# Reading the surface of PurS with a nanobody

Let's begin with a phenylalanine. It sits on a strand of our target, with its backbone open to pairing, a helix on one side and a pair of arginines nearby. The target is PurS, a subunit of phosphoribosylformylglycinamidine synthase, here from candidate-phyla bacteria. Every structure and change in binding I describe comes from computer prediction, with nothing measured at the bench.

The target: MSGYLVKVLVEPRPGLLDPEGQAIERAIQELGLPEAHETSVGKLISFKLPGGSLEEVRERANWIGQKLLANPVIERFSLEVEAL

The starting nanobody: QVQLVESGGGSVQAGGSLRLSCAASGNTVNILTMGWFRQAPGKEREGVAALGVLDRTTYYADSVKGRFTVSLDNAKNTVYLQMNSLKPEDTALYYCAATKDYVGGAALDKDEYDYWGQGTQVTVSA

A model of the two together, with the target as the first chain:
């Protein structure tokens, strides 16, 4: 089957307040890992796209990330694309 | 596992030009942002210019707008910084940096970058 699996990982920008991350970090430390630090919570958004090439699909996925999936003020995102 | 190697630094008189190169190797396929930073003695590393790899959007510090141009050669995995009309205050160690993230308007923020080169010295004499 032609097509690609796209995974977009959206995370808070470094240094911004992340209450979910802070709460999870405290819980990890209480489980016995007091050295846990820089805990971050993000979203993994995955979807499939048809396309003729990996490069074409990565460009379309980048556009979707910019326009819809990440809040450009407080978040950043990365991409993974694999052929199906 | 991304390696960045800068080249093209040197000494030049004010008003001159230099072109820096940064060759990227290793697992570069997922790199979405590349940038140039500089650090003068006693100062913090500051963003100079950056480029989105997939959309070619460019970002410049106000102090270099109109004088510096960042560009990318995809075939060679190489980013360039063309520096024209150089001033003594441009003297610094210049670093190439890269990240897997799309960072948009924060592209000149050093904290957004994961991979760094060792730097190349640029010296501009009066």
């Amino acid at each position: 089957m032609s097509g690609y699996l796209v995974k977009v990982l959206v995370e808070p920008r470094p240094g911004l307040l992340d209450p979910e991350g802070q709460a999870i970090e405290r819980a990890i430390q209480e489980l016995g890992l007091p050295e846990a630090h820089e805990t971050s919570v993000g979203k993994l958004i995955s979807f499939k796209l048809p396309g003729g090439s990996l490069e074409e699909v990565r460009e379309r996925a980048n556009w979707i990330g910019q326009k819809l999936l990440a809040n450009p003020v407080i978040e950043r995102f990365s991409l993974e694309v694999e052929a199906l | 596992q991304v390696q960045l190697v800068e080249s093209g630094g040197g000494s030049v008189q004010a008003g001159g030009s230099l072109r820096l190169s940064c060759a990227a190797s290793g697992n570069t396929v997922n790199i979405l942002t590349m940038g140039w930073f500089r650090q003068a003695p006693g100062k913090e590393r500051e963003g100079v210019a950056a480029l989105g790899v997939l959309d070619r959007t460019t970002y410049y510090a106000d102090s270099v707008k109109g004088r510096f141009t960042v560009s990318l050669d995809n075939a060679k995995n190489t980013v360039y910084l063309q520096m024209n009309s150089l001033k003594p205050e441009d003297t610094a160690l210049y670093y190439c940096a890269a990240t897997k993230d799309y960072v948009g308007g924060a592209a000149l923020d050093k904290d957004e970058y994961d991979y760094w080169g060792q730097g190349t010295q640029v010296t501009v004499s009066a």

Numbering runs sequentially along each chain, without an antibody scheme. That phenylalanine is the target's Phe77. Every residue we change belongs to the nanobody, and each round is judged against the best design so far, the incumbent.

## Around Phe77

Round one puts phenylalanine in place of Leu32, glutamine in place of Tyr102 and leucine in place of Val103. Leu32, in CDR1, rests on the target's Leu79. In CDR3, Tyr102 pairs backbones with target Phe77 and hydrogen-bonds to Gln66, while Val103 meets Arg13 and Arg76. Predicted affinity falls sharply. No reliable pose emerges, so we cannot single out a cause.

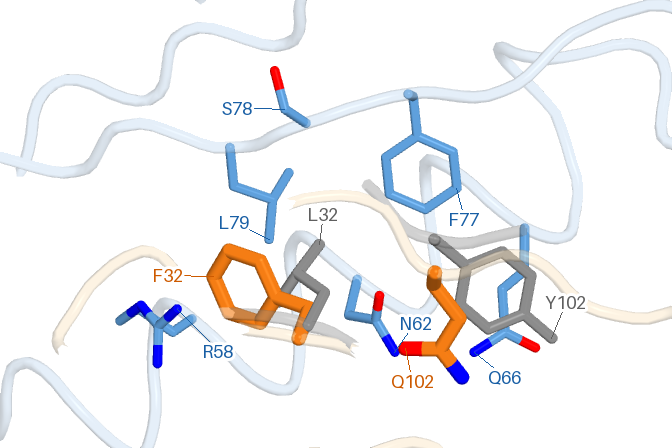
Glutamine at 102 and phenylalanine at 32, overlaid on the earlier pose near Gln66, Phe77 and Leu79, with old side chains gray, new ones orange and target residues blue. Only one of the repeated predictions is pictured each time, with dashes for its possible hydrogen bonds; a bond that most other predictions lack is treated as absent in the text.

Next come aspartate in place of Asn30, isoleucine in place of Tyr102 and lysine in place of Glu112. Asn30 only grazes the target, Tyr102 lies against Phe77, and Glu112 forms salt bridges with target Arg13 and Arg76. This is likely a far poorer binder. Its placement is uncertain, though a lysine facing two arginines is a plausible liability.

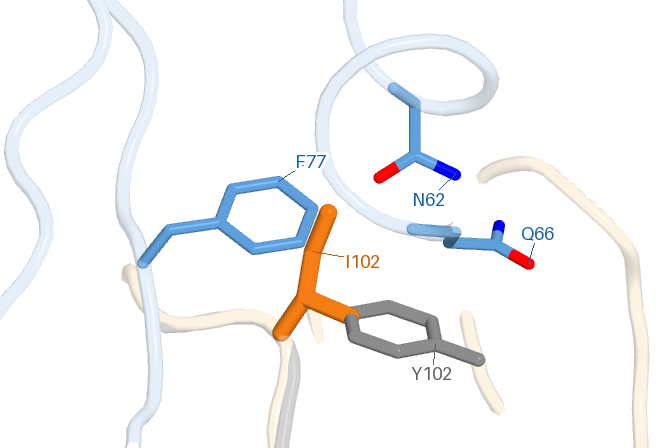
Isoleucine at 102, overlaid on the earlier pose beside target Asn62, Gln66 and Phe77.

Now try aspartate in place of Gly105, a CDR3 residue with no steady contact. The modelled grip neither tightens nor loosens. The aspartate finds no lasting partner either, which probably explains the tie.

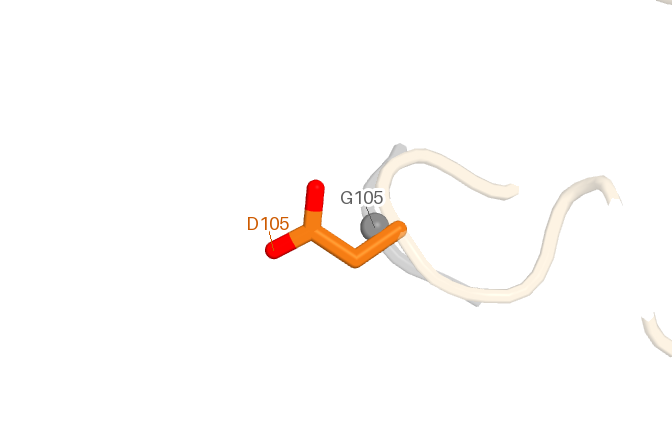
Aspartate at 105, with no target residue near enough to draw.

Round four puts asparagine in place of Tyr102, which packs against the target's Gln66 and Phe77. Predicted affinity rises, and this becomes the incumbent. Asparagine keeps the packing and backbone pairing, but hydrogen-bonds to target Asn62 instead of Gln66. A compact amide seems to suit this polar spot between strand and helix.

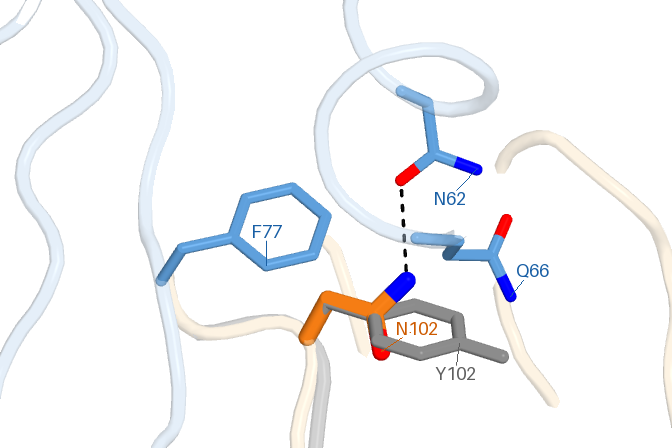
Asparagine at 102 among target Asn62, Gln66 and Phe77.

Then we have tryptophan in place of Leu32, asparagine in place of Leu54 and proline in place of Asp111. Leu32 touches target Leu79, Leu54 in CDR2 leans on Arg58 and Asn62, and Asp111 brushes Pro14. My read is a large loss in predicted affinity. Without a trustworthy pose, crowding by the tryptophan is only a guess.

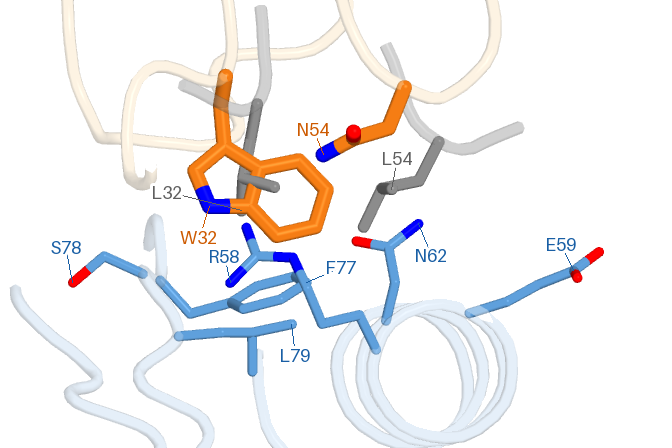
Tryptophan at 32 and asparagine at 54 near target Arg58, Asn62 and Leu79.

## Across the face of the strands

Round six brings leucine in place of Gly52, tyrosine in place of Asp101 and aspartate in place of Gly105. Neither glycine has a steady contact; Asp101 packs on target Arg76 and Phe77 and forms a salt bridge with the arginine. Computed binding improves, and all three changes go forward. Tyr101 spreads over the target's Glu11, Arg76, Phe77 and Ser78, hydrogen-bonding to Glu11. Leu52 grazes target Gln66, Asp105 grazes Arg13, and Asn102 adds a hydrogen bond to Gln66. The ring's coverage may outweigh the lost salt bridge, but it isn't tested alone.

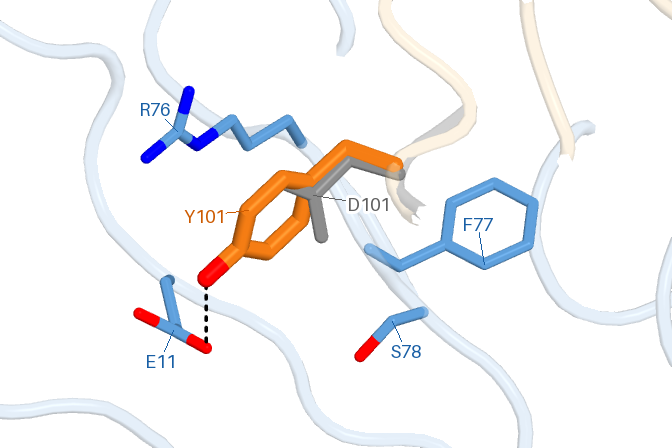
Tyrosine at 101 with target Glu11, Arg76, Phe77 and Ser78.

Consider tyrosine in place of Asn30, serine in place of Leu54 and asparagine in place of Tyr101. Asn30 skims the target's Arg58 and Leu79, Leu54 lies on its helix, and Tyr101 covers its strands. Predicted affinity drops steeply, with no dependable pose. Shrinking two packing side chains together could be responsible.

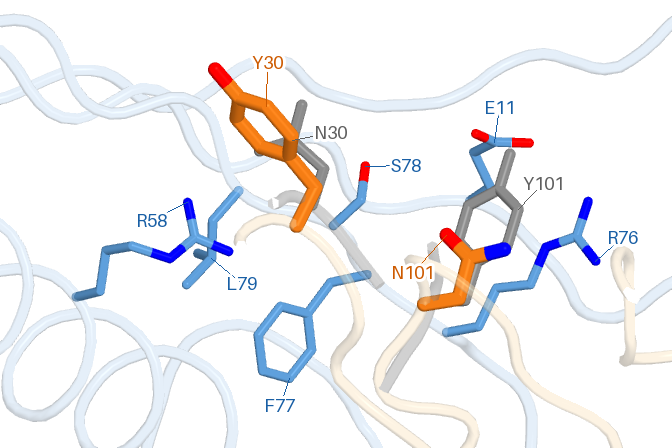
Asparagine at 101 and tyrosine at 30 near target Glu11, Arg58 and Phe77.

Round eight tries aspartate in place of Tyr101, isoleucine in place of Asp111 and tryptophan in place of Glu112. Tyr101 reaches target Glu11, Asp111 barely meets Pro14, and Glu112 holds Arg13 and Arg76. We likely have a much weaker binder. The pose is unresolved, but giving up both the ring and the charge pairing looks costly.

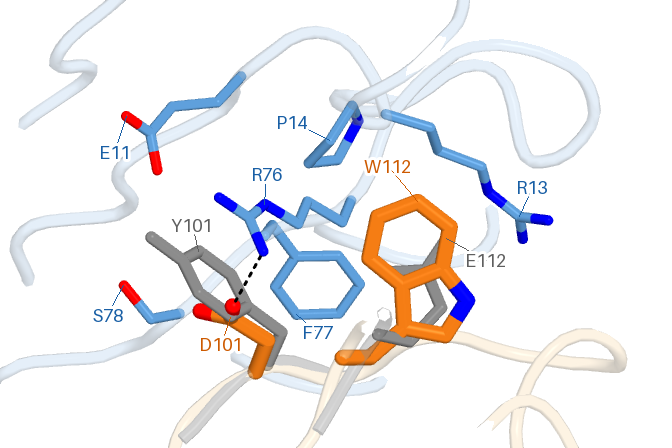
Aspartate at 101 and tryptophan at 112 near target Glu11, Arg13 and Arg76.

Next, glutamine in place of Asn30, histidine in place of Asp55 and leucine in place of Tyr101. Asn30 is peripheral, Asp55 hydrogen-bonds to target Gln66, and Tyr101 to Glu11. The modelled grip loosens greatly. Gln30 makes a backbone hydrogen bond to target Arg58, and His55 shifts to Glu59, Asn62 and Trp63. Leu101 covers only target Arg76 and Ser78. The new contacts apparently cannot replace those lost with Glu11 and Gln66.

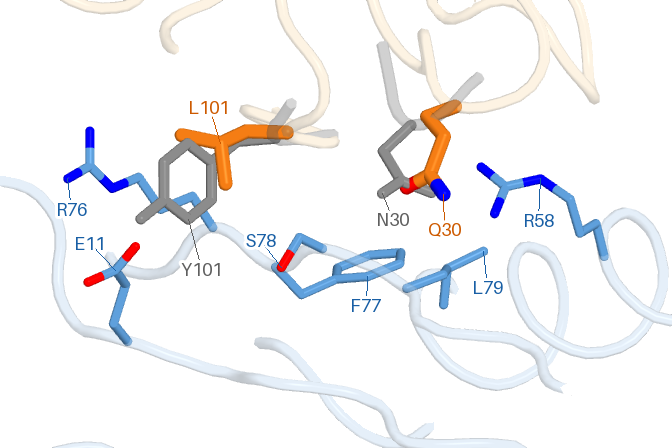
Leucine at 101 and glutamine at 30 near target Arg58, Arg76 and Ser78.

Round ten has glycine in place of Leu32, arginine in place of Lys100 and glutamine in place of Tyr101. The outgoing residues pack on target Leu79, Ser78 and the stretch around Phe77, respectively. Affinity probably sinks far below the incumbent's. Gly32 loses contact, Arg100 hardly reaches Ser78, and Gln101 holds target Arg76 and Phe77 but misses Glu11. Thinner packing along the strand is my inference.

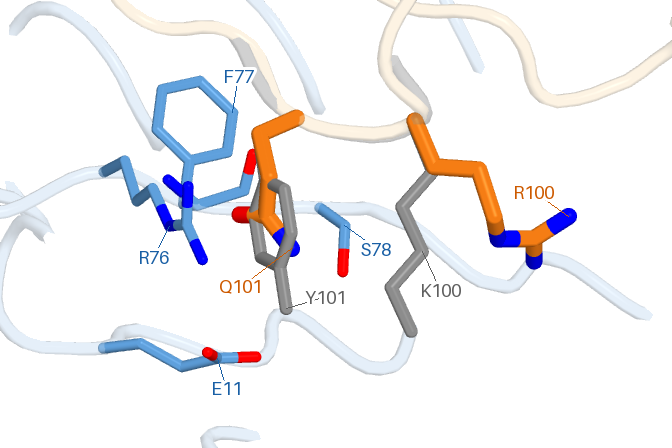
Glutamine at 101 and arginine at 100 near target Arg76, Phe77 and Ser78.

Now take alanine in place of Leu32, lysine in place of Asp55 and serine in place of Asp105. These currently contact the target's Leu79, Gln66 and, faintly, Arg13. I read this as a large predicted loss. Ala32 and Ser105 have no steady partners, and Lys55 merely brushes the helix. Hydrogen bonds from Val29 to target Arg58 and from Asn102 to Gln66 also vanish, so the damage may be distributed.

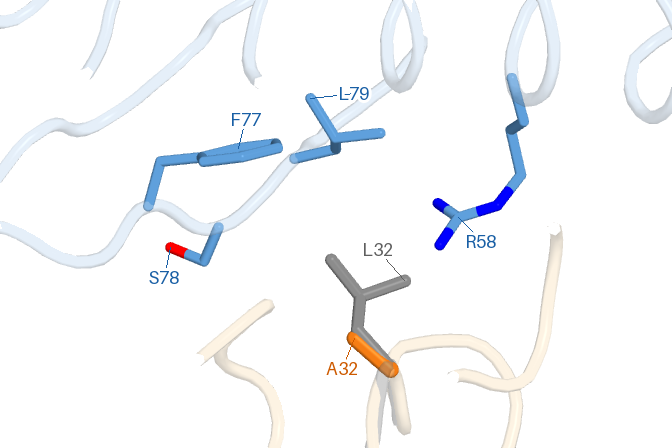
Alanine at 32 near target Arg58 and Leu79.

Round twelve puts asparagine in place of Lys100, which rests on target Ser78. Computed binding is comparable, so the incumbent stays. Asparagine only skims Phe77 and Ser78, suggesting that the lysine's contact contributes little.

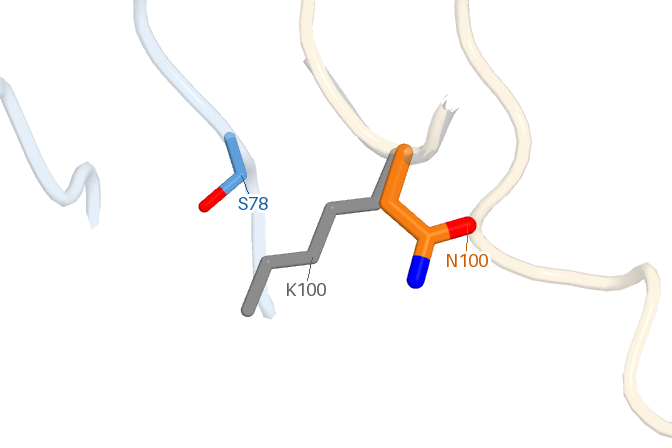
Asparagine at 100 beside target Ser78.

What about tyrosine in place of Val103? The valine packs on target Arg76, and its backbone hydrogen-bonds to Arg13. Predicted affinity falls a long way. Tyrosine hydrogen-bonds to Arg76, but the Arg13 bond disappears, as does Glu112's salt bridge to Arg76. The bulky ring seems to disrupt an existing charge network.

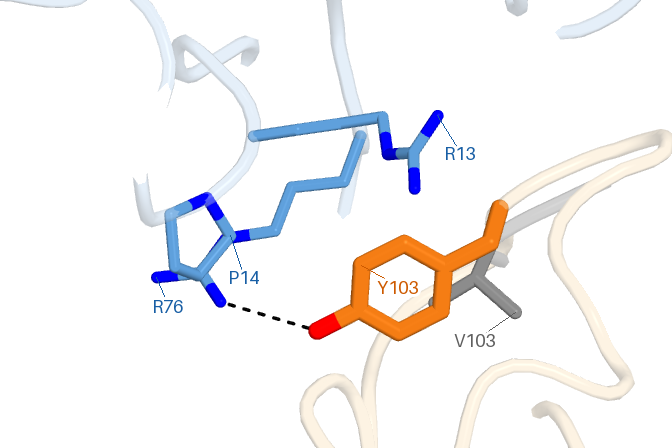
Tyrosine at 103 beside target Arg13, Pro14 and Arg76.

## The helix and its neighboring strand

Round fourteen puts serine in place of Asn102, which links the target's Phe77 with Asn62 and Gln66. This is likely a poorer binder. Serine keeps the Phe77 contacts but loses the helix, presumably because it is too short. Smallness alone, then, doesn't seem to explain asparagine's advantage.

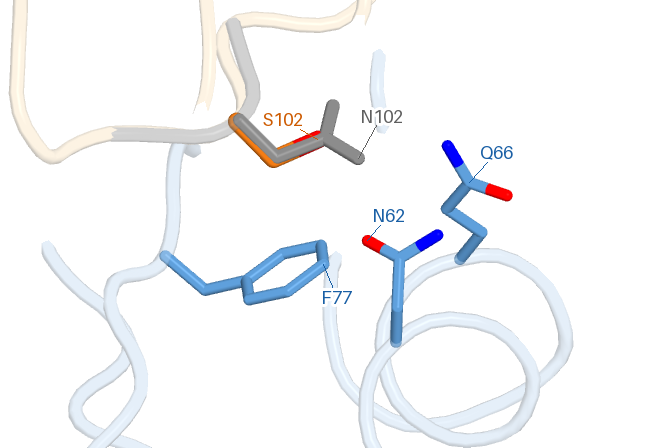
Serine at 102 with target Asn62, Gln66 and Phe77.

Next are tryptophan in place of Val29, serine in place of Leu54 and threonine in place of Glu112. Val29's backbone bonds to target Arg58, Leu54 packs on Arg58 and Asn62, and Glu112 pairs with Arg13 and Arg76. The modelled grip slackens considerably. Trp29 retains the backbone bond, Ser54 hydrogen-bonds to Asn62 but leaves Arg58, and Thr112 loses contact. The missing salt bridges and packing are both suspects.

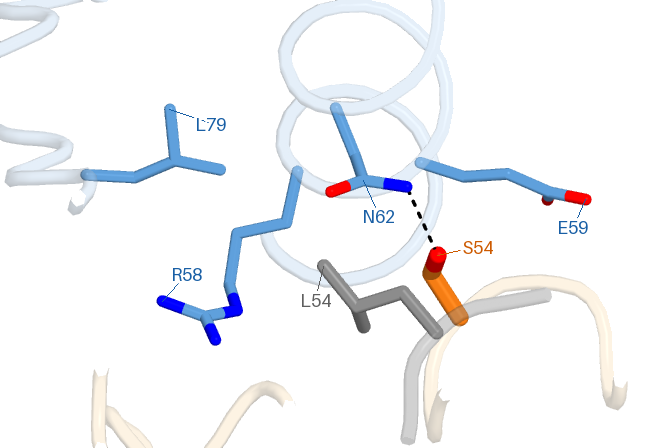
Serine at 54 near target Arg58, Glu59 and Asn62.

Round sixteen brings leucine in place of Val29, tyrosine in place of Leu54 and glycine in place of Ala106. Val29 and Leu54 both meet target Arg58, while Ala106 packs on Arg13. Affinity probably rises, and all three changes join the incumbent. Leu29 keeps the backbone bond. Tyr54 lies along the target's Glu55, Arg58, Glu59 and Asn62, hydrogen-bonding to the first two, and the nanobody's framework Lys76 gains a salt bridge to that Glu55. Gly106 and Val103 ease away from target Arg13, while Asp105 pairs backbones with Pro72. Broader helix coverage and a resettled CDR3 may both contribute.

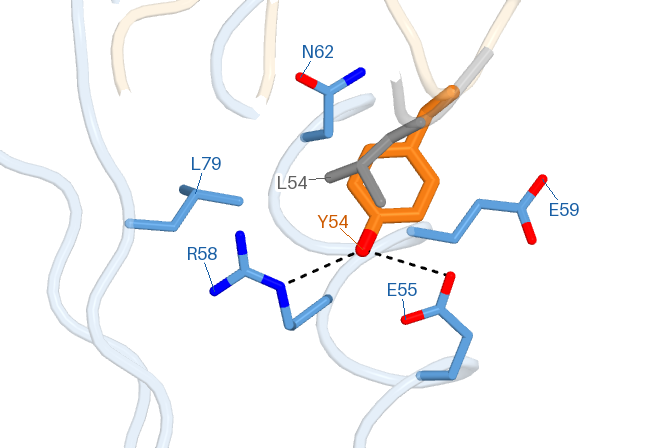
Tyrosine at 54 with target Glu55, Arg58, Glu59 and Asn62.

Now threonine in place of Leu32, still resting on target Leu79. My read is a large drop in predicted affinity. Threonine leaves Leu79 and barely reaches Asn62. Tyr54 loses target Glu55, although Asp109 gains a salt bridge with Arg13. This isolated change suggests that leucine supplies hydrophobic contact and helps seat the neighboring loop.

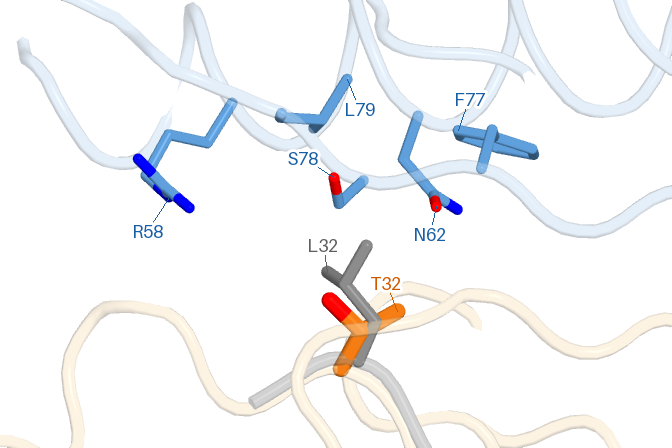
Threonine at 32 near target Asn62 and Leu79.

Round eighteen tries serine in place of Asn30, threonine in place of Ile31 and glutamate in place of Asp111. Asn30 now hydrogen-bonds to target Arg58, Ile31 has no steady contact, and Asp111 grazes Pro14. Computed binding is reduced. Ser30 loses Arg58, Thr31 barely reaches it, and Glu111 still only grazes Pro14. Despite new contacts elsewhere, Leu29, Leu32 and Tyr54 each lose one, so CDR1 may have slipped.

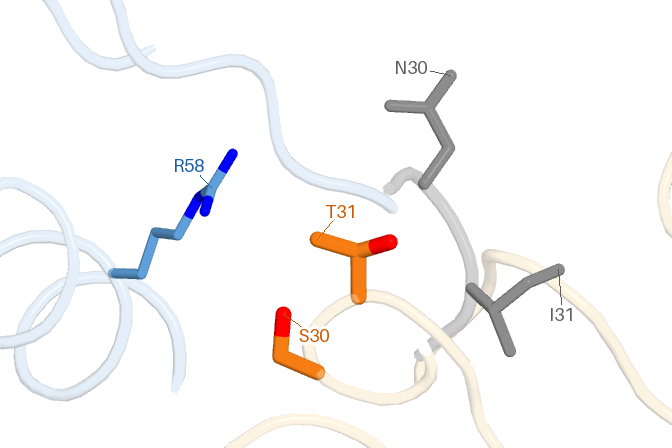
Serine at 30 and threonine at 31 near target Arg58, with the old binder overlaid on the new pose.

## The whole interface

The best design comes from round sixteen and carries the changes from rounds four and six. It has a confidently modelled interface and is predicted to bind far better than the start.

Its sequence: QVQLVESGGGSVQAGGSLRLSCAASGNTLNILTMGWFRQAPGKEREGVAALLVYDRTTYYADSVKGRFTVSLDNAKNTVYLQMNSLKPEDTALYYCAATKYNVGDGALDKDEYDYWGQGTQVTVSA

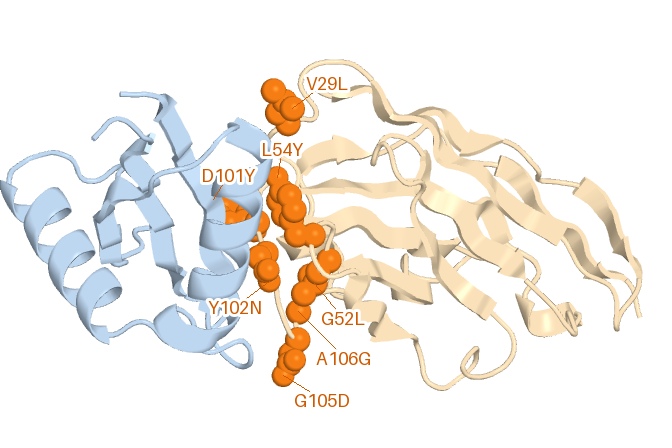
The final complex, with the target pale blue, the nanobody pale orange and side chains that differ from the start as orange spheres.

So what does PurS want? At the center, the predictions favor a compact amide at nanobody position 102, pairing backbones with target Phe77 while reaching Asn62 and Gln66. They favor tyrosines at 101 and 54, whose rings cover surface while their hydroxyls can bond to target glutamates, although both arrive alongside other changes.

Around these, the predictions favor leucine at 32 against target Leu79, an acid at 112 facing Arg13 and Arg76, and aspartate at 55 for Gln66. CDR1 holds target Arg58 through Leu29's backbone and Asn30, while Asp105's backbone meets Pro72. Position 100 appears more forgiving.

The clearest things to avoid, in these models, are a short polar residue at 32, a bulky ring at 103 and a side chain at 102 too short to reach the helix. Every variant that gives up Tyr101 or Glu112 also fares much worse, though always with other changes in play.